Q: The target is a transglycosylase SLT domain-containing protein from Mycobacteriaceae.

Target sequence: MGSEDVRFDKVGMPGGRDAYSRYISRALDVMGITDPQARANWTRGLETAVGRESGFNPMAVNKWDSNAHGARMVDGAPLHASRGGLQTIPSTFAAHHQPGTSTNIYDPVANTCAAMNYLMHRYHVLRDGSNLSSVHQFNPHHAPQGY

Starting minibinder: MSEEDEEDARELEADMRRHGFGGWQRDEGPAVREARARAERFASSPVVLRDPEILRDYREFVARAGGDPDARSMLRFELFDKAYALFEEDERRQ

Predicted structure:
Amino acid sequence: MGSEDVRFDKVGMPGGRDAYSRYISRALDVMGITDPQARANWTRGLETAVGRESGFNPMAVNKWDSNAHGARMVDGAPLHASRGGLQTIPSTFAAHHQPGTSTNIYDPVANTCAAMNYLMHRYHVLRDGSNLSSVHQFNPHHAPQGY
Amino acid sequence: MSEEDEEDARELEADMRRHGFGGWQRDEGPAVREARARAERFASSPVVLRDPEILRDYREFVARAGGDPDARSMLRFELFDKAYALFEEDERRQ
Repeated sequence: MGSEDVRFDKVGMPGGRDAYSRYISRALDVMGITDPQARANWTRGLETAVGRESGFNPMAVNKWDSNAHGARMVDGAPLHASRGGLQTIPSTFAAHHQPGTSTNIYDPVANTCAAMNYLMHRYHVLRDGSNLSSVHQFNPHHAPQGY
Repeated sequence: MSEEDEEDARELEADMRRHGFGGWQRDEGPAVREARARAERFASSPVVLRDPEILRDYREFVARAGGDPDARSMLRFELFDKAYALFEEDERRQ
């Protein structure tokens, strides 16, 4: 999708680990990840990273770091600010948007799917998630490290 | 400000700097340089670092998070959004 198609209006989706567990399960379904071991790999890594990136808050936006530049959007944040549970920047969300999910960067299923596509493209994470822990933000046994 | 408040303000500033200059700068163009300069002014803002409610909230957050680094990383959203709103208002009065 084009970057101009990204929507920024906040949505009324609940936060927290339990809600995010469901969002992750839905994202895995959308991505066609059906093998139980692959689902376990992705779930472990994604839960770790969502906790670190947003505290399981699908409405999180960082208005104040060095990404936070550009025109003010309808959510009150600069265009390039990172958003959502996995803190994607809008250009990454657009480039890796999963067809069949919302175009809203705050939608937790869409945000998660885009992050998964980004991980597979940029970090060469395998579709079964077996090397996801090589990305330290997604490794519960490694210190947090932005991705 | 008490000596304890000044120490807490220094610790708060250190935490703000830890989170405000991450590795997402692909380009060092004018917009990124301006955003980085603004993040620097935010992290060192006397209006933020000396605000009694911000310091009180900071102490409460640190006590709740303890030594858990994942819990500590949530400082970015639980406190800094409120602190940034205060900073923005101060900058607007310039």

All structures and binding outcomes here are computed predictions, not measurements.

Is A39D/F77Y a gain or a loss for binding? The binder's A39 grazes target W64, and its F77 rests against target A60.

A: A predicted loss. The variant has no reliable pose, so contacts cannot explain it. Added polarity may suit this surface poorly, but neither mutation can be blamed alone.

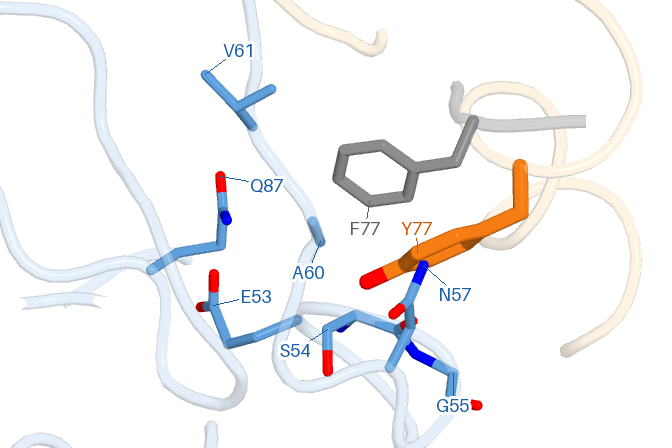
F77Y overlaid on the earlier pose near target A60, V61 and Q87, with the old side chain gray, the new one orange and target residues blue. Here and below, any dashes link polar atoms that lie close in one sampled model; only those that persist from model to model count as bonds in the text.

Q: Binder D70 forms a salt bridge with target R52. Does D70R favour or disfavour complex formation?

A: It is predicted to disfavour it relative to the start, and no dependable pose emerges. Reversing the charge plausibly turns attraction to target R52 into repulsion.

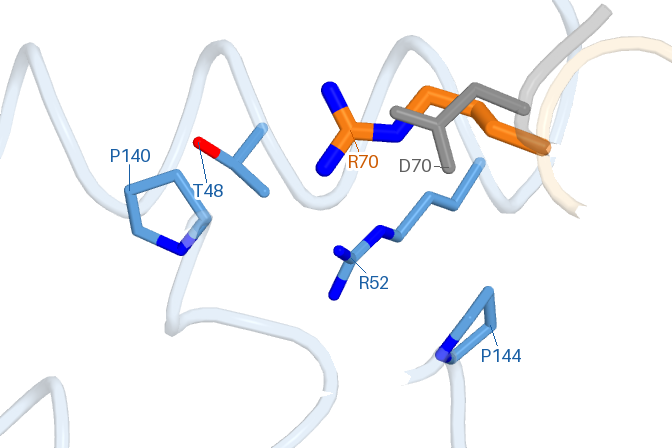
D70R overlaid on the earlier pose near target T48, R52 and P144.

Q: In a binder loop, G20 skims target W64, D65 and S66, while G23 has no steady partner. Could G20R/G23H weaken the interaction?

A: Unlikely; it is predicted to strengthen it greatly, making this the best design so far. R20 forms a backbone-to-backbone hydrogen bond with target S66, and H23 lies against target G146. The binder's G22 backbone also bonds to S66, and its W24 reaches target I89. Replacing two flexible glycines may settle the loop into a fitting shape, though their contributions cannot be separated.

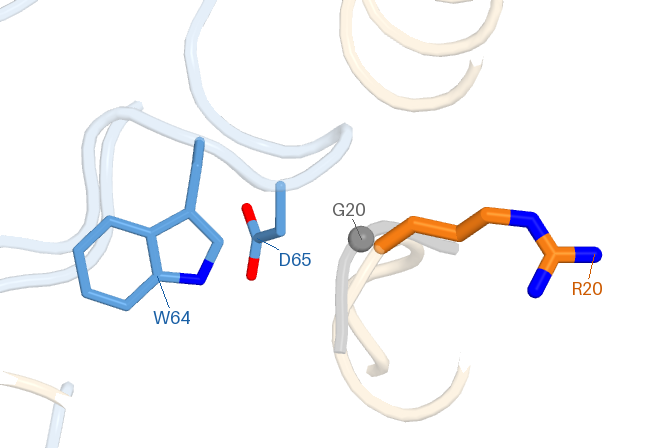
G20R beside target W64 and D65.

Q: With G20R/G23H carried forward, binder D70 still touches and salt-bridges target R52. Would D70A make the design bind any differently?

A: Yes, more strongly in the prediction, so D70A joins the best design so far. A70 nestles against target G51 and F56, while binder R76 loses its hydrogen bonds to the target backbone. A small nonpolar side chain apparently fits well enough here to outweigh the salt bridge.

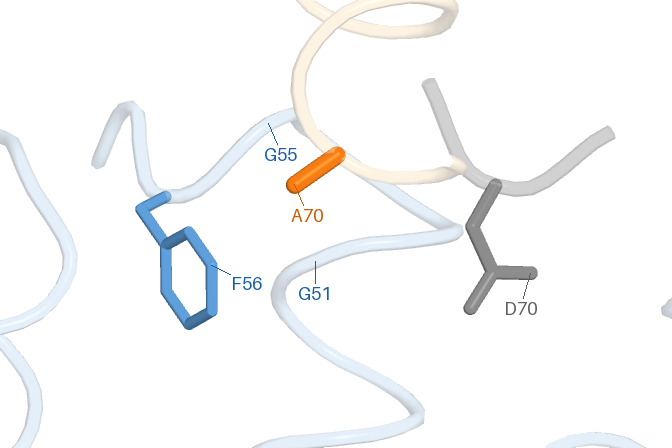
D70A near target G51, G55 and F56, with the old binder overlaid on the new pose.

Q: F42, in the binder's second helix, contacts target W64. What is the expected affinity change for F42L?

A: A large predicted decrease. Leucine still touches W64, but binder A70 loses its contacts and binder S73 its hydrogen bond. The flat aromatic ring probably seats the tryptophan in a way that branched leucine cannot.

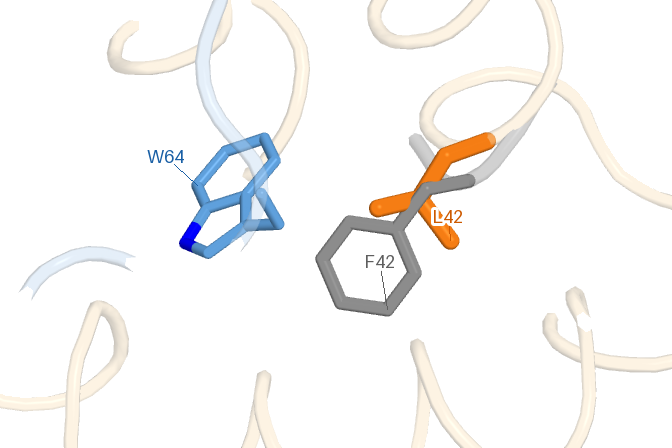
F42L beside target W64.

Q: Binder R20 bonds through its backbone to target S66, and binder A39 touches target D65. Is R20M/A39L a gain or a loss?

A: A large loss, as modelled. Both new side chains meet target W64, but the pose shifts, and binder G22 and A35 lose their contacts with target S66. The added hydrophobic contact may come at the cost of alignment; either mutation could be responsible.

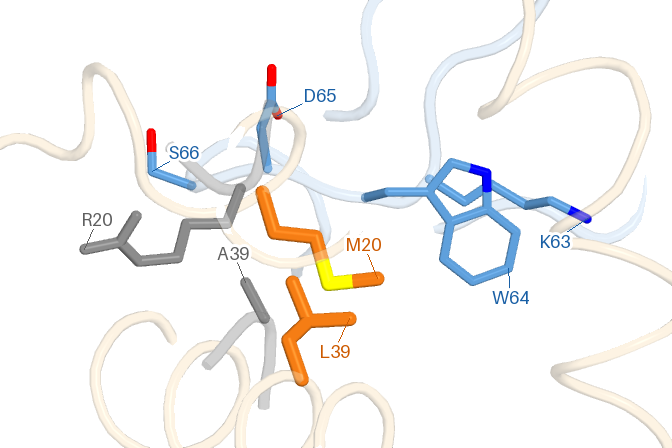
R20M/A39L near target K63, W64, D65 and S66.

Q: In the binder's fifth helix, F77 contacts target A60, V61, N62, W64 and Q87, and Y84 contacts target K63 and W64. Is complex formation favoured by F77S/Y84L?

A: It is strongly disfavoured in the prediction, with no reliable pose. Removing two rings together probably strips away much of the packing around target W64.

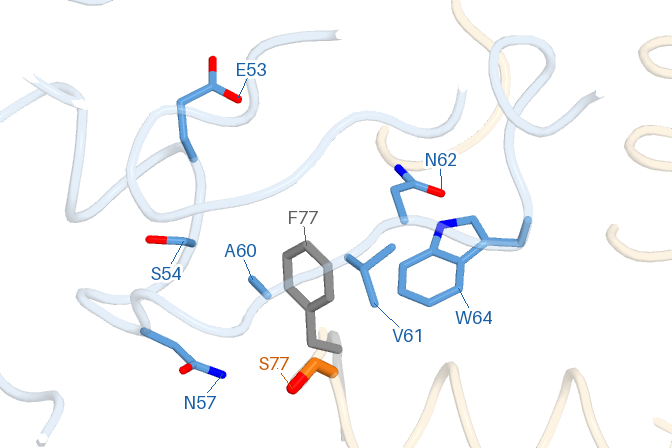
F77S overlaid on the earlier pose near target A60, V61, N62 and W64.

Q: Binder D81 only brushes target W64. Could D81A weaken the interaction?

A: Yes, it is expected to weaken it sharply. Yet A81 sits against W64, and binder S73 gains hydrogen bonds to the backbone of target S54 and G55. The contacts do not explain this loss.

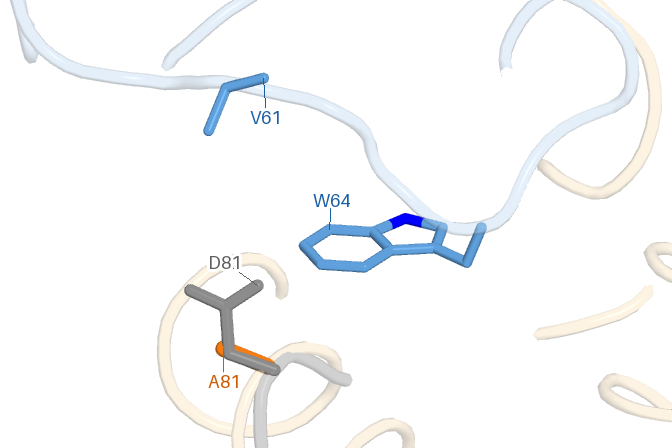
D81A beside target V61 and W64.

Q: Would F42M, replacing the binder ring that rests on target W64, change binding?

A: Yes, predicted binding is much weaker. Methionine keeps the W64 contact, but binder A70 moves from target G51 and F56 to R52. With leucine also falling short, hydrophobicity alone seems insufficient at position 42.

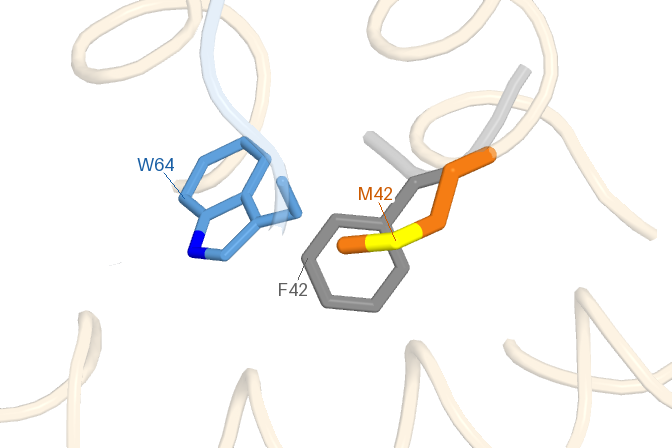
F42M beside target W64.

Q: Binder S73 hydrogen-bonds to the backbone of target R52. What affinity change is expected for S73D?

A: A computed decrease. D73 finds no steady partner, and binder F77 parts from target W64. Serine's hydroxyl may donate its hydrogen bond to a backbone carbonyl, which charged aspartate cannot do.

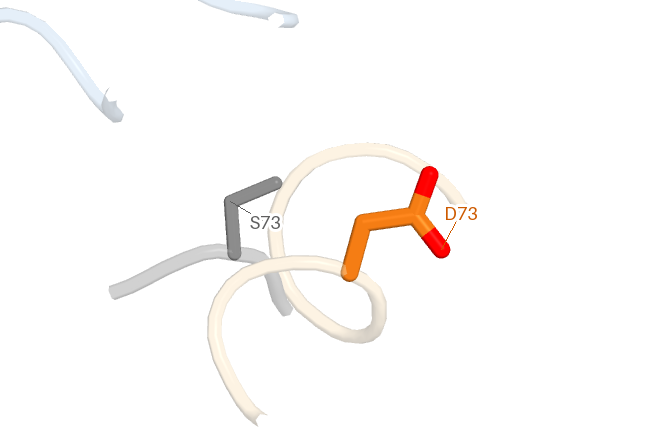
S73D with the old binder overlaid on the new pose and no target residue close enough to draw.

Q: Binder F80 leans on target W64. Is F80D a gain or a loss?

A: A large predicted loss, leaving no trustworthy pose. A short, charged side chain is presumably a poor substitute for a ring against tryptophan's broad nonpolar face.

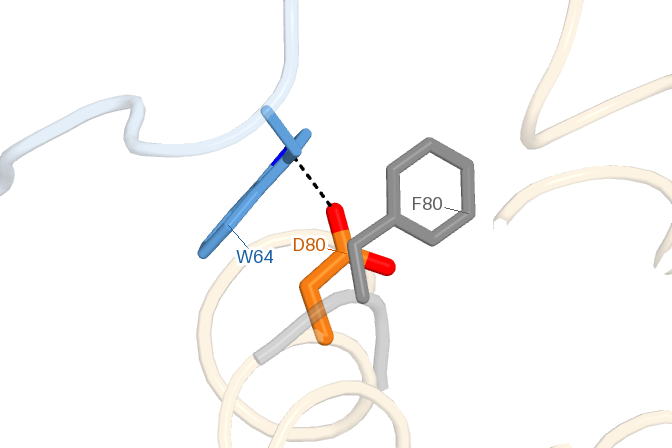
F80D beside target W64.

Q: H19, in the binder's first helix, lightly touches target W64 and D65. Does H19Y favour or disfavour the complex?

A: It heavily disfavours it, as modelled. Y19 makes no lasting contact, the pose shifts, and binder R20 and G22 both lose their backbone bonds to target S66. The larger ring may push the neighbouring loop out of place.

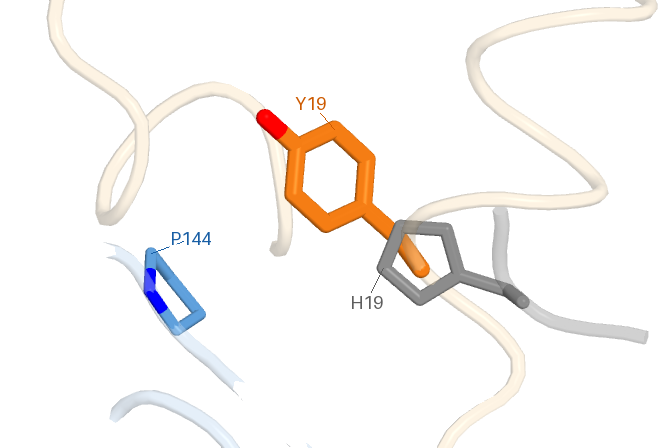
H19Y near target P144, with the old binder overlaid on the new pose.

Q: Binder F21 grazes target D65 and S66, and binder V32 rests on target H69. Could F21S/V32N weaken the interaction?

A: Yes, the predicted weakening is large. S21 gains a backbone hydrogen bond to target D65, but N32 hardly reaches H69. Lost nonpolar packing or a looser loop could be the cause, and this pair cannot distinguish them.

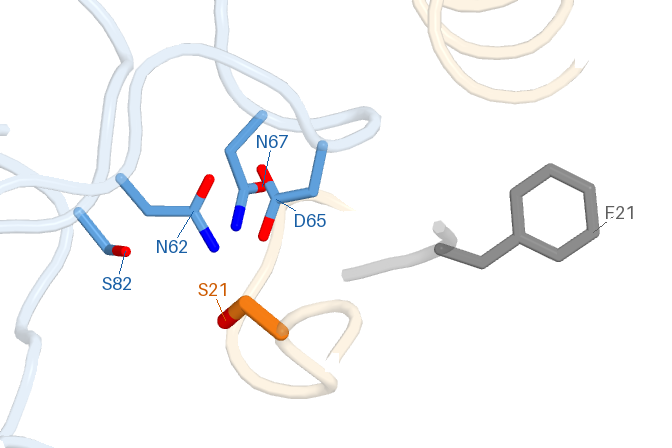
F21S near target N62, D65 and N67, with the old binder overlaid on the new pose.

Q: Binder A70 sits against target G51 and F56. Would A70S bind any differently from the best design so far?

A: Yes, it is predicted to bind more weakly. S70 instead hydrogen-bonds to target R52, and binder R76 regains its bonds to the target backbone. This resembles the arrangement with aspartate, suggesting that polar contact with R52 is worth less here than alanine's nonpolar fit.

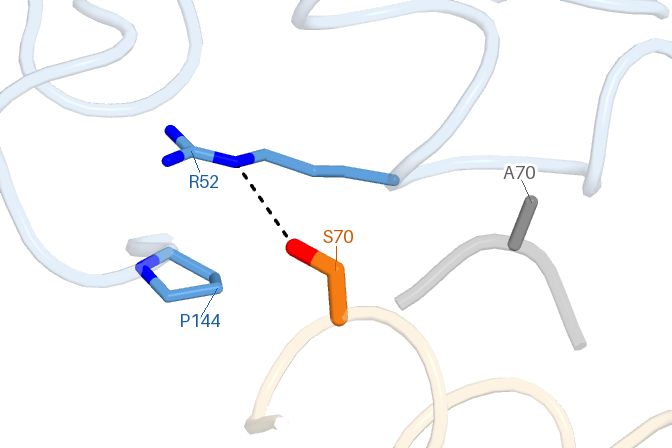
A70S near target R52 and P144, with the old binder overlaid on the new pose.

Q: Binder R20 and G22 both bond to target S66 through their backbones. What is the expected affinity change for R20L/G22L?

A: A large computed decrease. L20 meets target W64 and L22 meets target Q145 and G146, but both hydrogen bonds vanish. Glycine may allow a loop shape that leucine resists, although G22L is not tested alone.

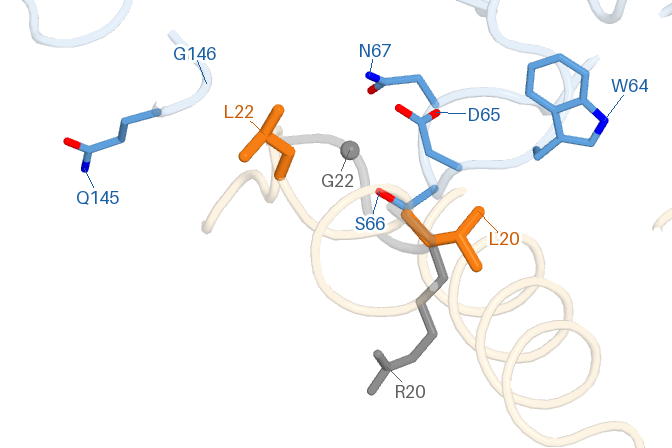
R20L/G22L near target W64, S66, Q145 and G146.

Q: Binder H23 lies against target G146 and Y147, while binder M74 skims target S54 and G55. Is H23R/M74R a gain or a loss?

A: Seemingly neither; the prediction is a wash, and the pair is not kept. R23 retains those contacts and adds a salt bridge to target E53, while R74 stays peripheral. The cost of taking charges out of water may cancel the bridge, or the mutations may offset each other.

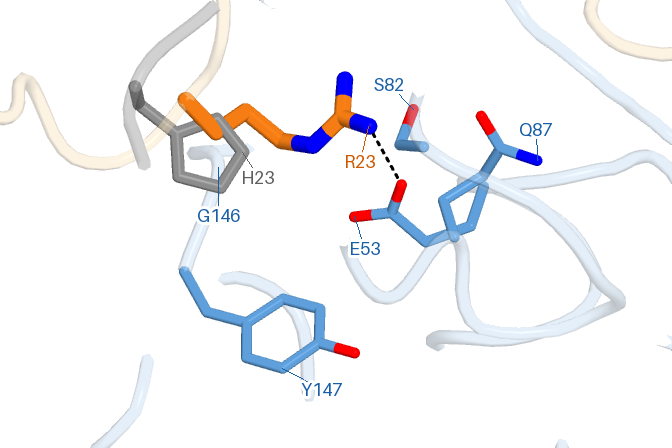
H23R near target E53, G146 and Y147.

Q: Which design is best overall?

A: The one carrying G20R/G23H/D70A, which has a confidently modelled interface and is predicted to bind far better than the start.

Its sequence: MSEEDEEDARELEADMRRHRFGHWQRDEGPAVREARARAERFASSPVVLRDPEILRDYREFVARAGGDPAARSMLRFELFDKAYALFEEDERRQ

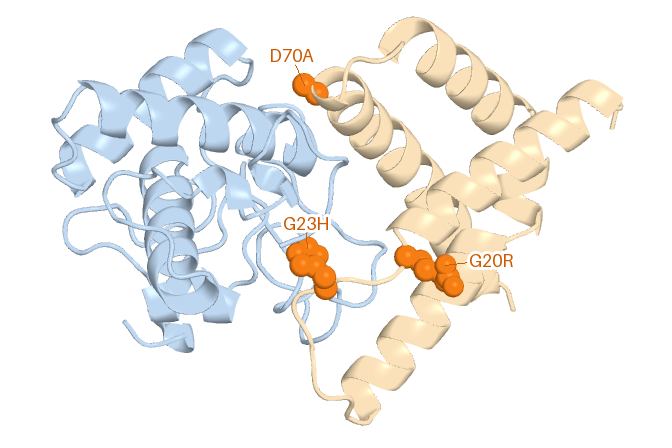
The final complex, with the target pale blue, the binder pale orange and the G20R/G23H/D70A side chains as orange spheres.

Q: What does this target want from a binder?

A: The predictions favour aromatic side chains around target W64, supplied by binder F42, F77, F80 and Y84, with the most direct evidence at 42 and 80. They also favour a binder loop whose R20 and G22 backbones bond to target S66. In that loop, H23 covers target G146 and Y147, and W24 spreads across target residues including I89, Y118 and Y147. Elsewhere on the binder, they favour small, nonpolar alanine at 70, against target G51 and F56, and serine at 73, bonding to the backbone of target R52.

They argue against trading the binder's rings for aliphatic or charged side chains, putting polar residues at 70, or placing aspartate at 73. Binder H19 and D81 are best retained despite their light contact. An extra hydrogen bond or salt bridge does not by itself mean better predicted binding.